# Design review: a nanobody against the YafQ family toxin

The target is a bacterial YafQ family toxin from a type II toxin-antitoxin system.

Target sequence: MRKVSRTTQFKKDVKRIQKRGKRFDTFKSIIIQLAKGEKLSERFRDHALVGEYKGSRECHIEPDWLLIYELTDDEIVLVRTGSHADLFK

Starting nanobody, numbered sequentially rather than by an antibody scheme: EVQLVESGGGVVQPGRSLRLSCAASGFTIIFYFMHWVRQAPGKGLEWIGNIEAGGILNYNPSLKSLVTISRDDSTNTLYLQMNSLRAEDTAIYYCARSDVFNPDFDYWGKGTLVTVSS

Backbone model:
Amino acid sequence: MRKVSRTTQFKKDVKRIQKRGKRFDTFKSIIIQLAKGEKLSERFRDHALVGEYKGSRECHIEPDWLLIYELTDDEIVLVRTGSHADLFK
Amino acid sequence: EVQLVESGGGVVQPGRSLRLSCAASGFTIIFYFMHWVRQAPGKGLEWIGNIEAGGILNYNPSLKSLVTISRDDSTNTLYLQMNSLRAEDTAIYYCARSDVFNPDFDYWGKGTLVTVSS
Repeated sequence: MRKVSRTTQFKKDVKRIQKRGKRFDTFKSIIIQLAKGEKLSERFRDHALVGEYKGSRECHIEPDWLLIYELTDDEIVLVRTGSHADLFK
Repeated sequence: EVQLVESGGGVVQPGRSLRLSCAASGFTIIFYFMHWVRQAPGKGLEWIGNIEAGGILNYNPSLKSLVTISRDDSTNTLYLQMNSLRAEDTAIYYCARSDVFNPDFDYWGKGTLVTVSS
């Protein structure tokens, strides 16, 4: 099992998405599965990132709603969340 | 409707143990971070610890040896076990909820009073 940590930017990202009225049930389930070390459904397209975000992972909560996170044996760090436009301006 | 109802408080003698319960309704506790917080008379709030949605336990270092947090998923109930109670443990004990995204508490119970008195 892994401890869940958040960056300051992630907290800001969440507030932005909450203002858009998005439902967070799926997102919560994804984080809990990752914290328990469980495998995500293939539909979330979880994969390692390269280049600028080397060392991080990305999954798709929805087709245009991304989670960027870092994963170690004992911790998950929630780095960023948002649309492609939000994250890659 | 989200509700948190603490119980198990009362008057106990110093050196005794006490288990507090927090019955949750309107949500499933294994999908949230659940916390215990206390407020002694005339003092500010003191965080006791939490259980994360994934099952990791975190404790206030000053209280770690005295308390144990657990939950029962089948009854949707959070517990606080307190041992070797002292007069300074007299307080109102609250359970509180936070989600996996935001450390701020969004719901609190009304609290249960624990009085440690000889």

All structures, and all judgments of whether binding rises, falls or holds, are computed rather than measured.

## Round 1: I56K

I56K puts a lysine in the binder's CDR2, where isoleucine rests against target M1 and R2. The variant's affinity is estimated to be lower than that of the parent, here the starting design. Its pose is uncertain, but a positive charge plausibly sits badly beside target R2 and K3. The parent keeps I56.

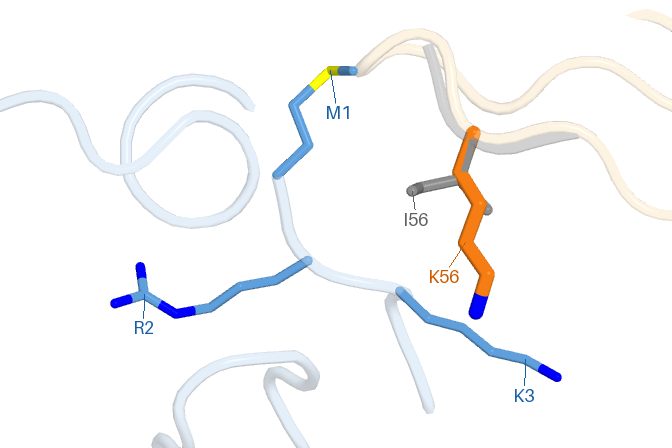
I56K laid onto the parent's pose near target M1, R2 and K3, with the old side chain gray, the new one orange and target residues blue. Throughout, dashed lines are the polar contacts of just the one model drawn; the text goes by what most predictions agree on, which may be fewer bonds.

## Round 2: F31L

F31L replaces a CDR1 ring that lies against target I32. The predicted effect on binding is essentially nil. Leucine reaches the same I32, suggesting that this nonpolar contact does not require an aromatic ring. The parent keeps F31.

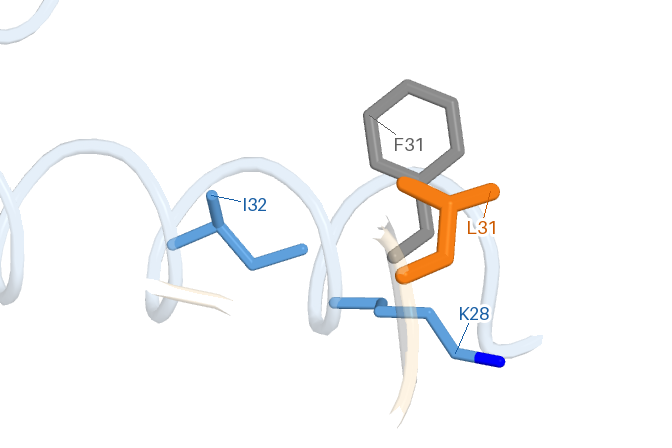
F31L beside target K28 and I32.

## Round 3: E52S

E52 in CDR2 leans on target K3 and hydrogen bonds to the backbone of target V4. After E52S, the binder is expected to bind far more loosely. No reliable pose emerges, though serine is probably too short to reach that backbone, and it gives up the negative charge beside K3. E52 stays.

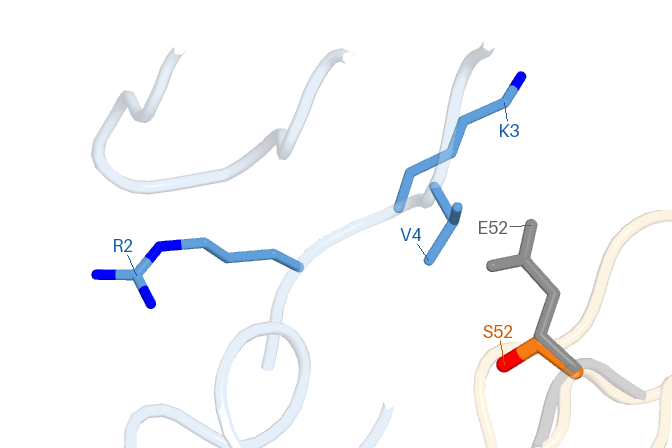
E52S laid onto the parent's pose, with target R2, K3 and V4.

## Round 4: I30S

I30S puts a small polar residue in CDR1, where isoleucine only grazes target I32. Set against the parent, the variant has superior predicted binding. Serine makes no lasting contact with the target, so the contacts do not explain the gain. A polar group may simply suit this peripheral position. I30S is carried forward.

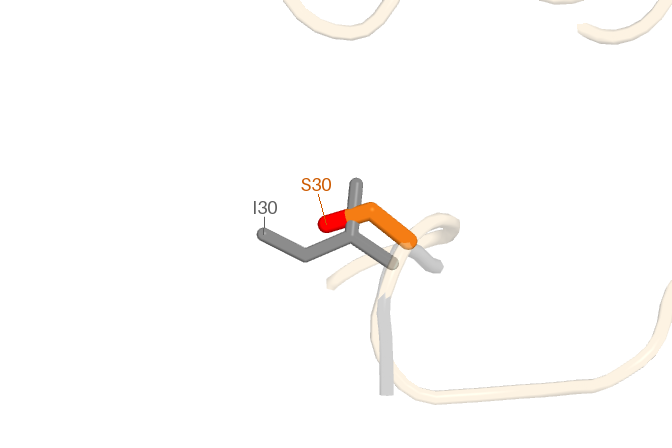
I30S, with no target residue near enough to be drawn.

## Round 5: F31Y

F31Y adds a hydroxyl to the binder ring that meets target I32. If we introduce it, the prediction is looser binding. Tyrosine still touches I32, so no lost contact accounts for the drop. Since leucine is tolerated, the site may prefer a wholly nonpolar side chain. F31 stays.

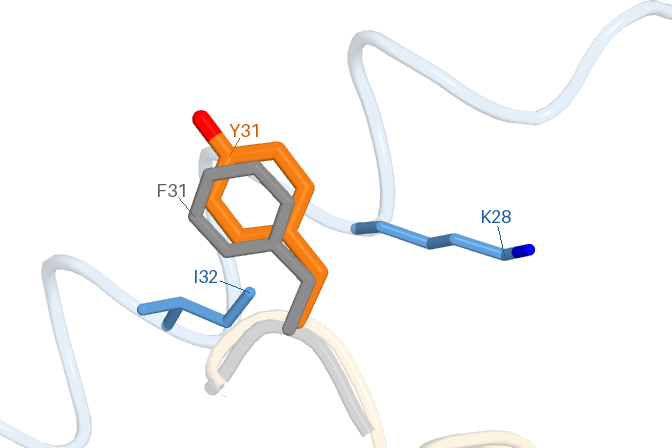
F31Y beside target K28 and I32.

## Round 6: E52D

E52D shortens the binder acid that contacts target K3 and the V4 backbone. The variant's affinity is estimated to be far lower than the parent's, and it cannot be placed with confidence. Aspartate preserves the charge, so the reach of glutamate's extra methylene appears to matter. The parent retains E52.

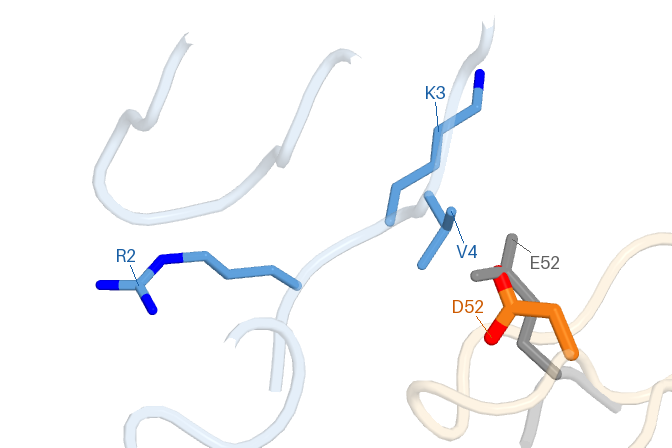
E52D with target R2, K3 and V4.

## Round 7: V100E

V100E introduces an acid into CDR3, where valine nestles against target K28 and I31 and its backbone hydrogen bonds to target R6. The modelled effect is a large reduction in binding. There is no dependable pose to inspect, but burying a charge near I31 would likely cost more than any attraction to K28 repays. V100 stays.

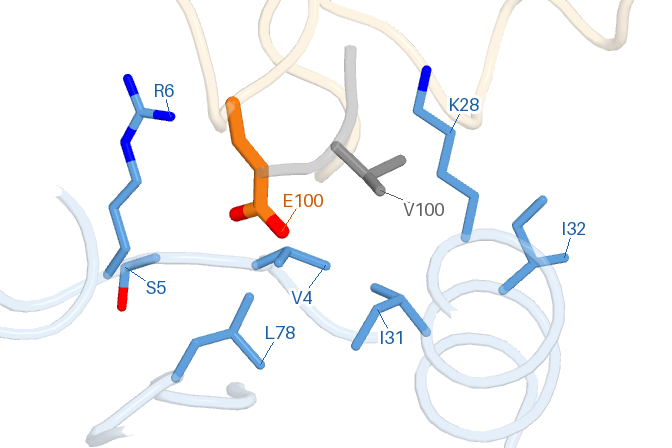
V100E among target V4, R6, K28, I31, I32 and L78.

## Round 8: E52F

E52F exchanges the binder glutamate at target K3 and V4 for an aromatic ring. After this substitution, the binder is predicted to bind much more loosely, and its placement is unresolved. Phenylalanine offers neither a charge nor a side-chain hydrogen bond. Together with serine and aspartate, it suggests that the site needs an acceptor at glutamate's length, and E52 is kept.

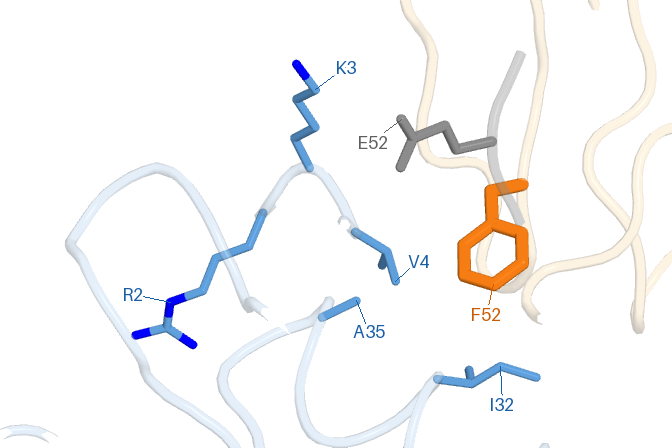
E52F with target R2, K3, V4, I32 and A35.

## Round 9: I56D

I56D places an acid where the parent's isoleucine lies along target M1, R2 and K3. Compared with the parent, the variant's computed binding is far inferior, with no trustworthy pose. Both charges have now fared poorly here, which suggests that this position depends on covering methionine and the nonpolar stems of the basic residues. The parent is unchanged.

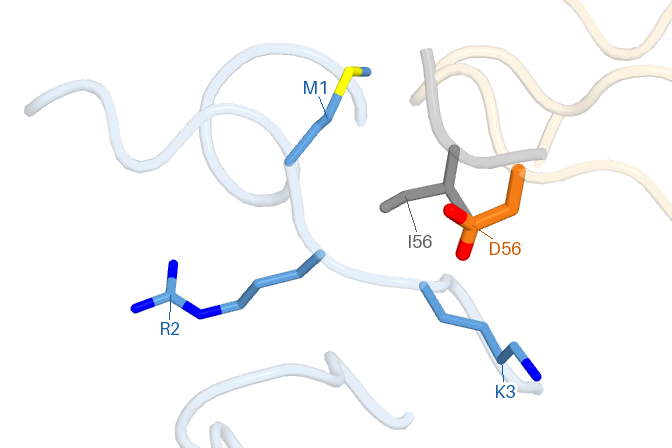
I56D beside target M1, R2 and K3.

## Round 10: I56W

I56W sets a large aromatic side chain in place of the same isoleucine on target M1, R2 and K3. With tryptophan introduced, we see much tighter predicted binding. W56 keeps those contacts and also reaches target D74, while binder V100 loses its contact with target K28. The broad indole probably covers the target's N-terminal stretch more fully than isoleucine can. I56W joins I30S in the parent.

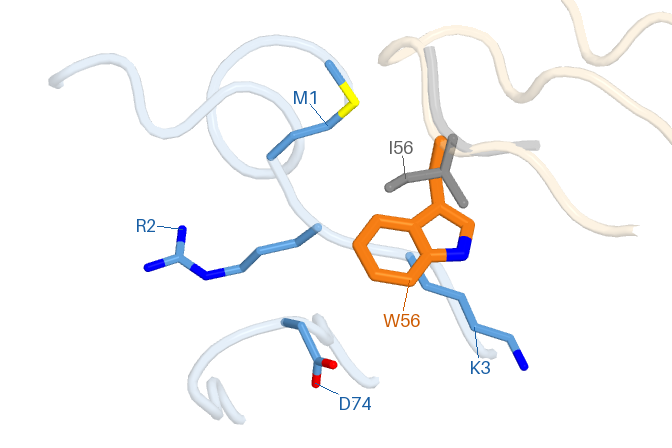
I56W with target M1, R2, K3 and D74.

## Round 11: P103Y

P103Y replaces a CDR3 proline that just brushes target R6. The variant's affinity is estimated to be close to the parent's. Tyrosine lies against R6 and hydrogen bonds to it, and binder D99 gains a salt bridge with target K28. These additions bring no clear benefit, perhaps because they only repay the cost of taking polar groups out of water. The substitution is not adopted.

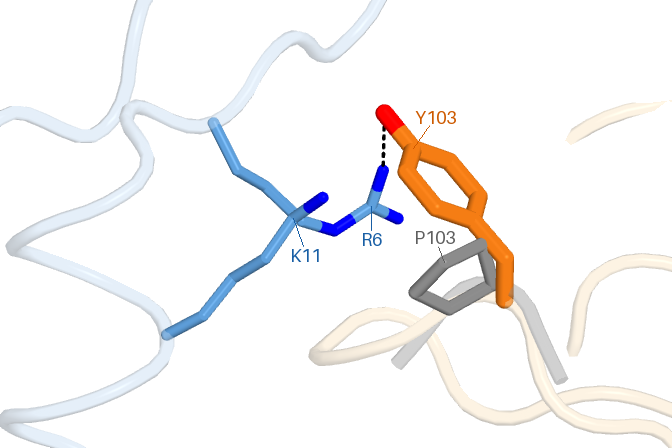
P103Y near target R6 and K11.

## Round 12: G54L

G54L adds a branched side chain to CDR2, where glycine lightly touches target M1, A35 and K36. Its computed effect is to reduce binding sharply. The pose is too uncertain to read, but leucine may crowd the target or disturb a loop shape that depends on glycine. G54 stays.

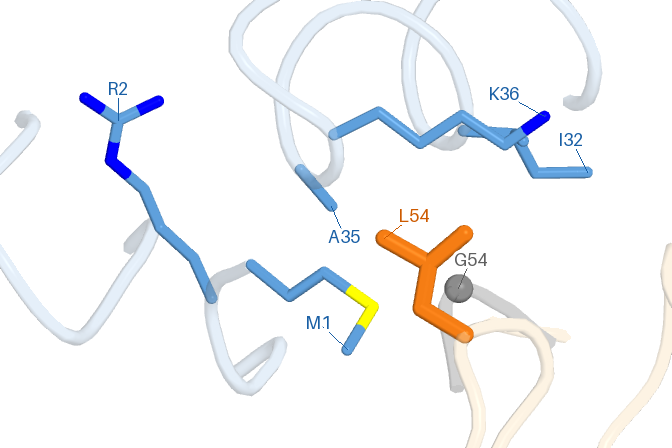
G54L among target M1, R2, I32, A35 and K36.

## Round 13: D99W

D99 in CDR3 makes only marginal contact with target R6. After D99W, the binder is expected to hold the target far more loosely. No convincing pose is available. One possibility is that the indole distorts the loop that presents binder V100 and F101; losing an acid near a basic surface may also contribute. D99 stays.

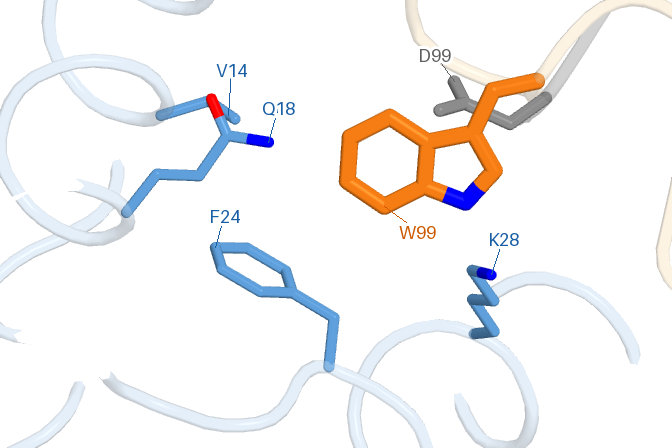
D99W with target V14, Q18, F24 and K28.

## Round 14: G54N

G54N puts a polar amide at the binder glycine that skims target M1, A35 and K36. Against the parent, its modelled binding is far inferior, and no pose is well supported. With polar and nonpolar replacements faring alike, the likely constraint is space or backbone geometry. The parent keeps G54.

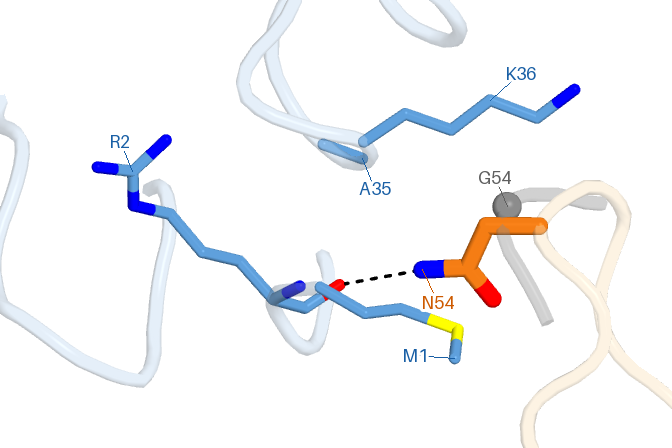
G54N near target M1, R2, A35 and K36.

## Round 15: W56G

W56G removes the binder side chain that spans target M1, R2, K3 and D74. If we make this substitution, we see much looser predicted binding. The variant cannot be positioned reliably, but glycine has nothing with which to cover that patch, consistent with a need for broad nonpolar contact. W56 stays.

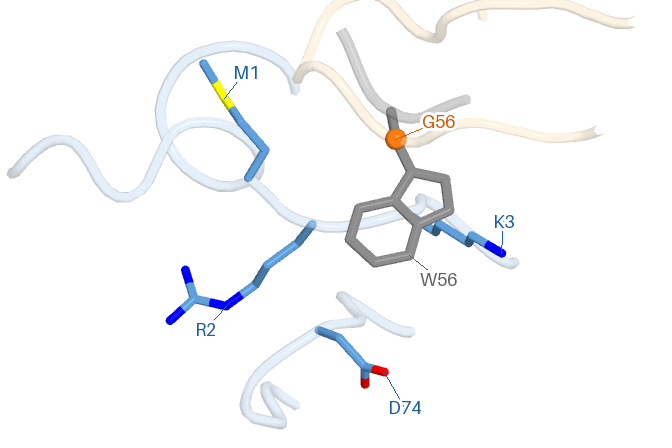
W56G with target M1, R2, K3 and D74.

## Round 16: D99A

D99A trims the binder aspartate that grazes target R6 to a methyl group. The variant's affinity is estimated to be lower than the parent's.

Alanine has no persistent target contact, and the surrounding packing shifts. Binder F31 gains target K28 and binder V100 gains target K28 and I32, while binder F101 loses target K28 and I31. Taken with D99W, this suggests that aspartate helps to position CDR3 despite touching little itself. D99 is retained.

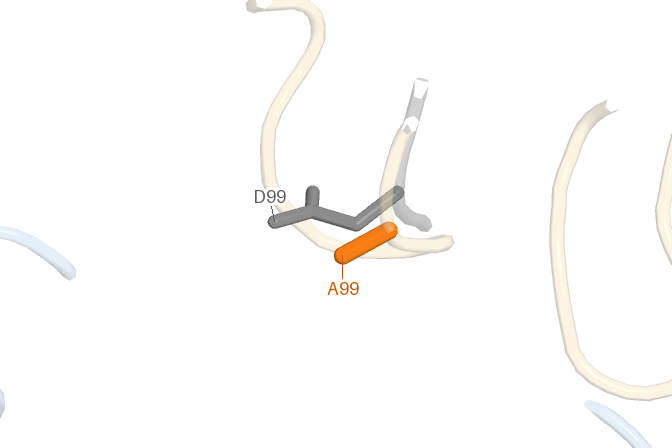
D99A, with no target residue close enough to be shown.

## Round 17: N58E

N58E places an acid in CDR2, where asparagine makes glancing contact with target K3. The substitution does essentially nothing to predicted binding. E58 forms a salt bridge with K3, and binder V100 regains contact with target K28. The ion pair may be too exposed to water to add much. The parent keeps N58.

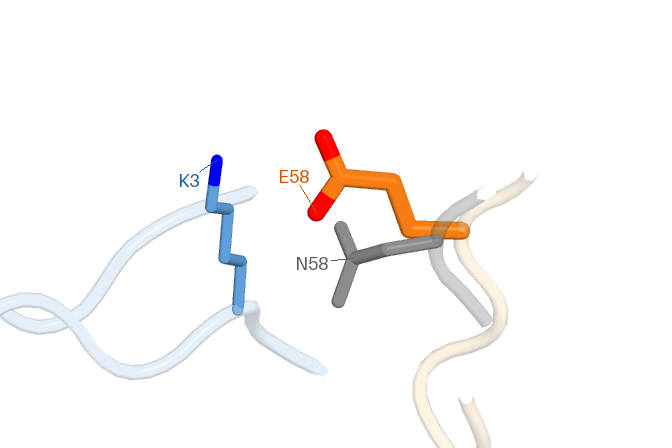
N58E beside target K3.

## Round 18: F101I

F101 in CDR3 sits among target F10, V14, F24, F27, K28 and I31. After F101I, the binder is predicted to bind more loosely.

Isoleucine keeps most of these neighbors but no longer reaches F10. Its backbone hydrogen bonds to target R6, and binder D99 and V100 both pick up target K28, with D99 forming a salt bridge. These contacts apparently do not compensate for filling a largely aromatic pocket less completely. F101 stays.

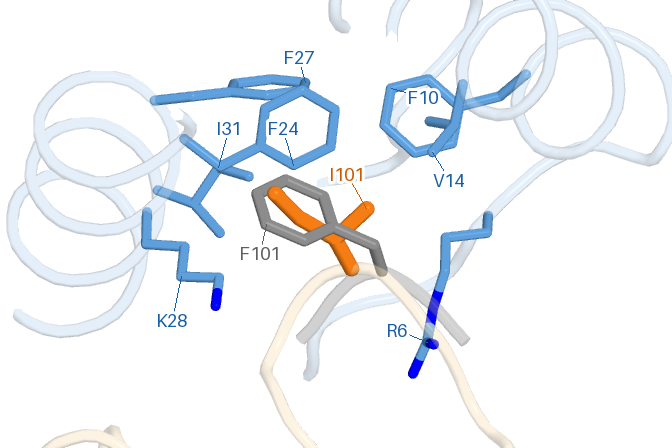
F101I among target R6, F10, V14, F24, F27, K28 and I31.

## Round 19: P103D

P103D substitutes a short acid for the binder proline at the edge of target R6. Set against the parent, the variant's computed binding is superior. D103 forms salt bridges with target R6 and K11, and binder V100 again touches target K28. Since tyrosine also removes the proline without a clear gain, matching the charge of this basic pair is the likelier explanation. P103D is carried forward.

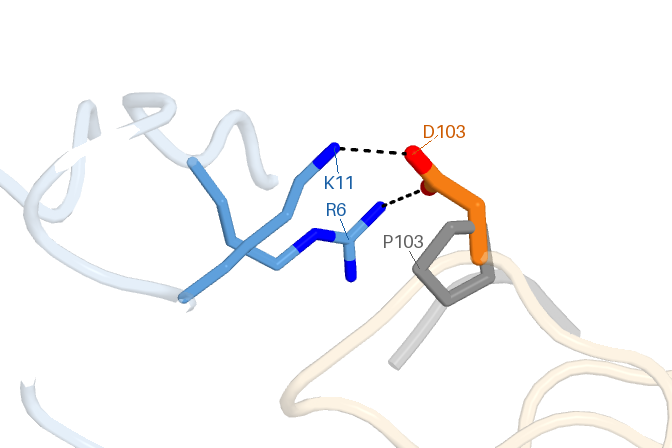
P103D with target R6 and K11.

## The resulting design

The best design of the series carries I30S, I56W and P103D. It is predicted to bind far better than the starting nanobody, and its interface is modelled with confidence.

Final sequence: EVQLVESGGGVVQPGRSLRLSCAASGFTISFYFMHWVRQAPGKGLEWIGNIEAGGWLNYNPSLKSLVTISRDDSTNTLYLQMNSLRAEDTAIYYCARSDVFNDDFDYWGKGTLVTVSS

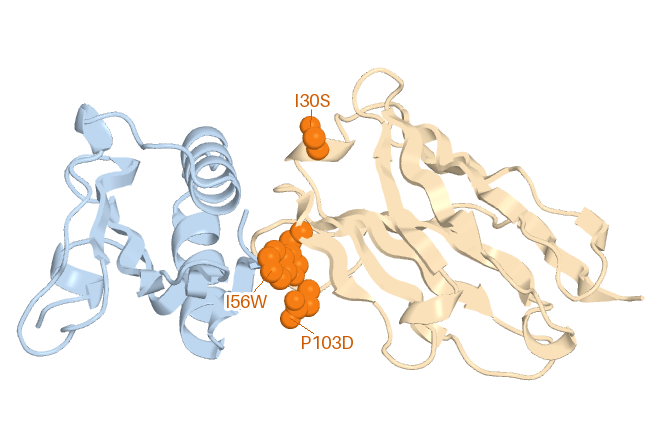
The whole final complex, with the target pale blue, the binder pale orange and the side chains that differ from the start as orange spheres.

## What this target wants from a binder

The predictions favor aromatic anchors at binder positions 56 and 101: tryptophan across target M1, R2, K3 and D74, and phenylalanine in the helical pocket that includes target F10, F24 and F27. Nonpolar packing supports them, with binder V100 on target K28, binder F33 on target V4, and binder F31 and A53 on target I32. Leucine serves about equally well at position 31.

The favored polar contacts are specific. Binder position 52 calls for glutamate, which reaches the target's V4 backbone, and position 103 for aspartate, which pairs with target R6 and K11. Binder Y32 also hydrogen bonds to target K28, although it remains untested, as do F33 and A53. Among binder residues with little direct contact, the predictions prefer S30, G54 and D99.

They disfavor a charge or glycine at binder position 56, an acid at 100, tyrosine at 31, isoleucine at 101, and added bulk at 54 or 99. An extra hydrogen bond or salt bridge does not by itself improve predicted binding, as P103Y and N58E show.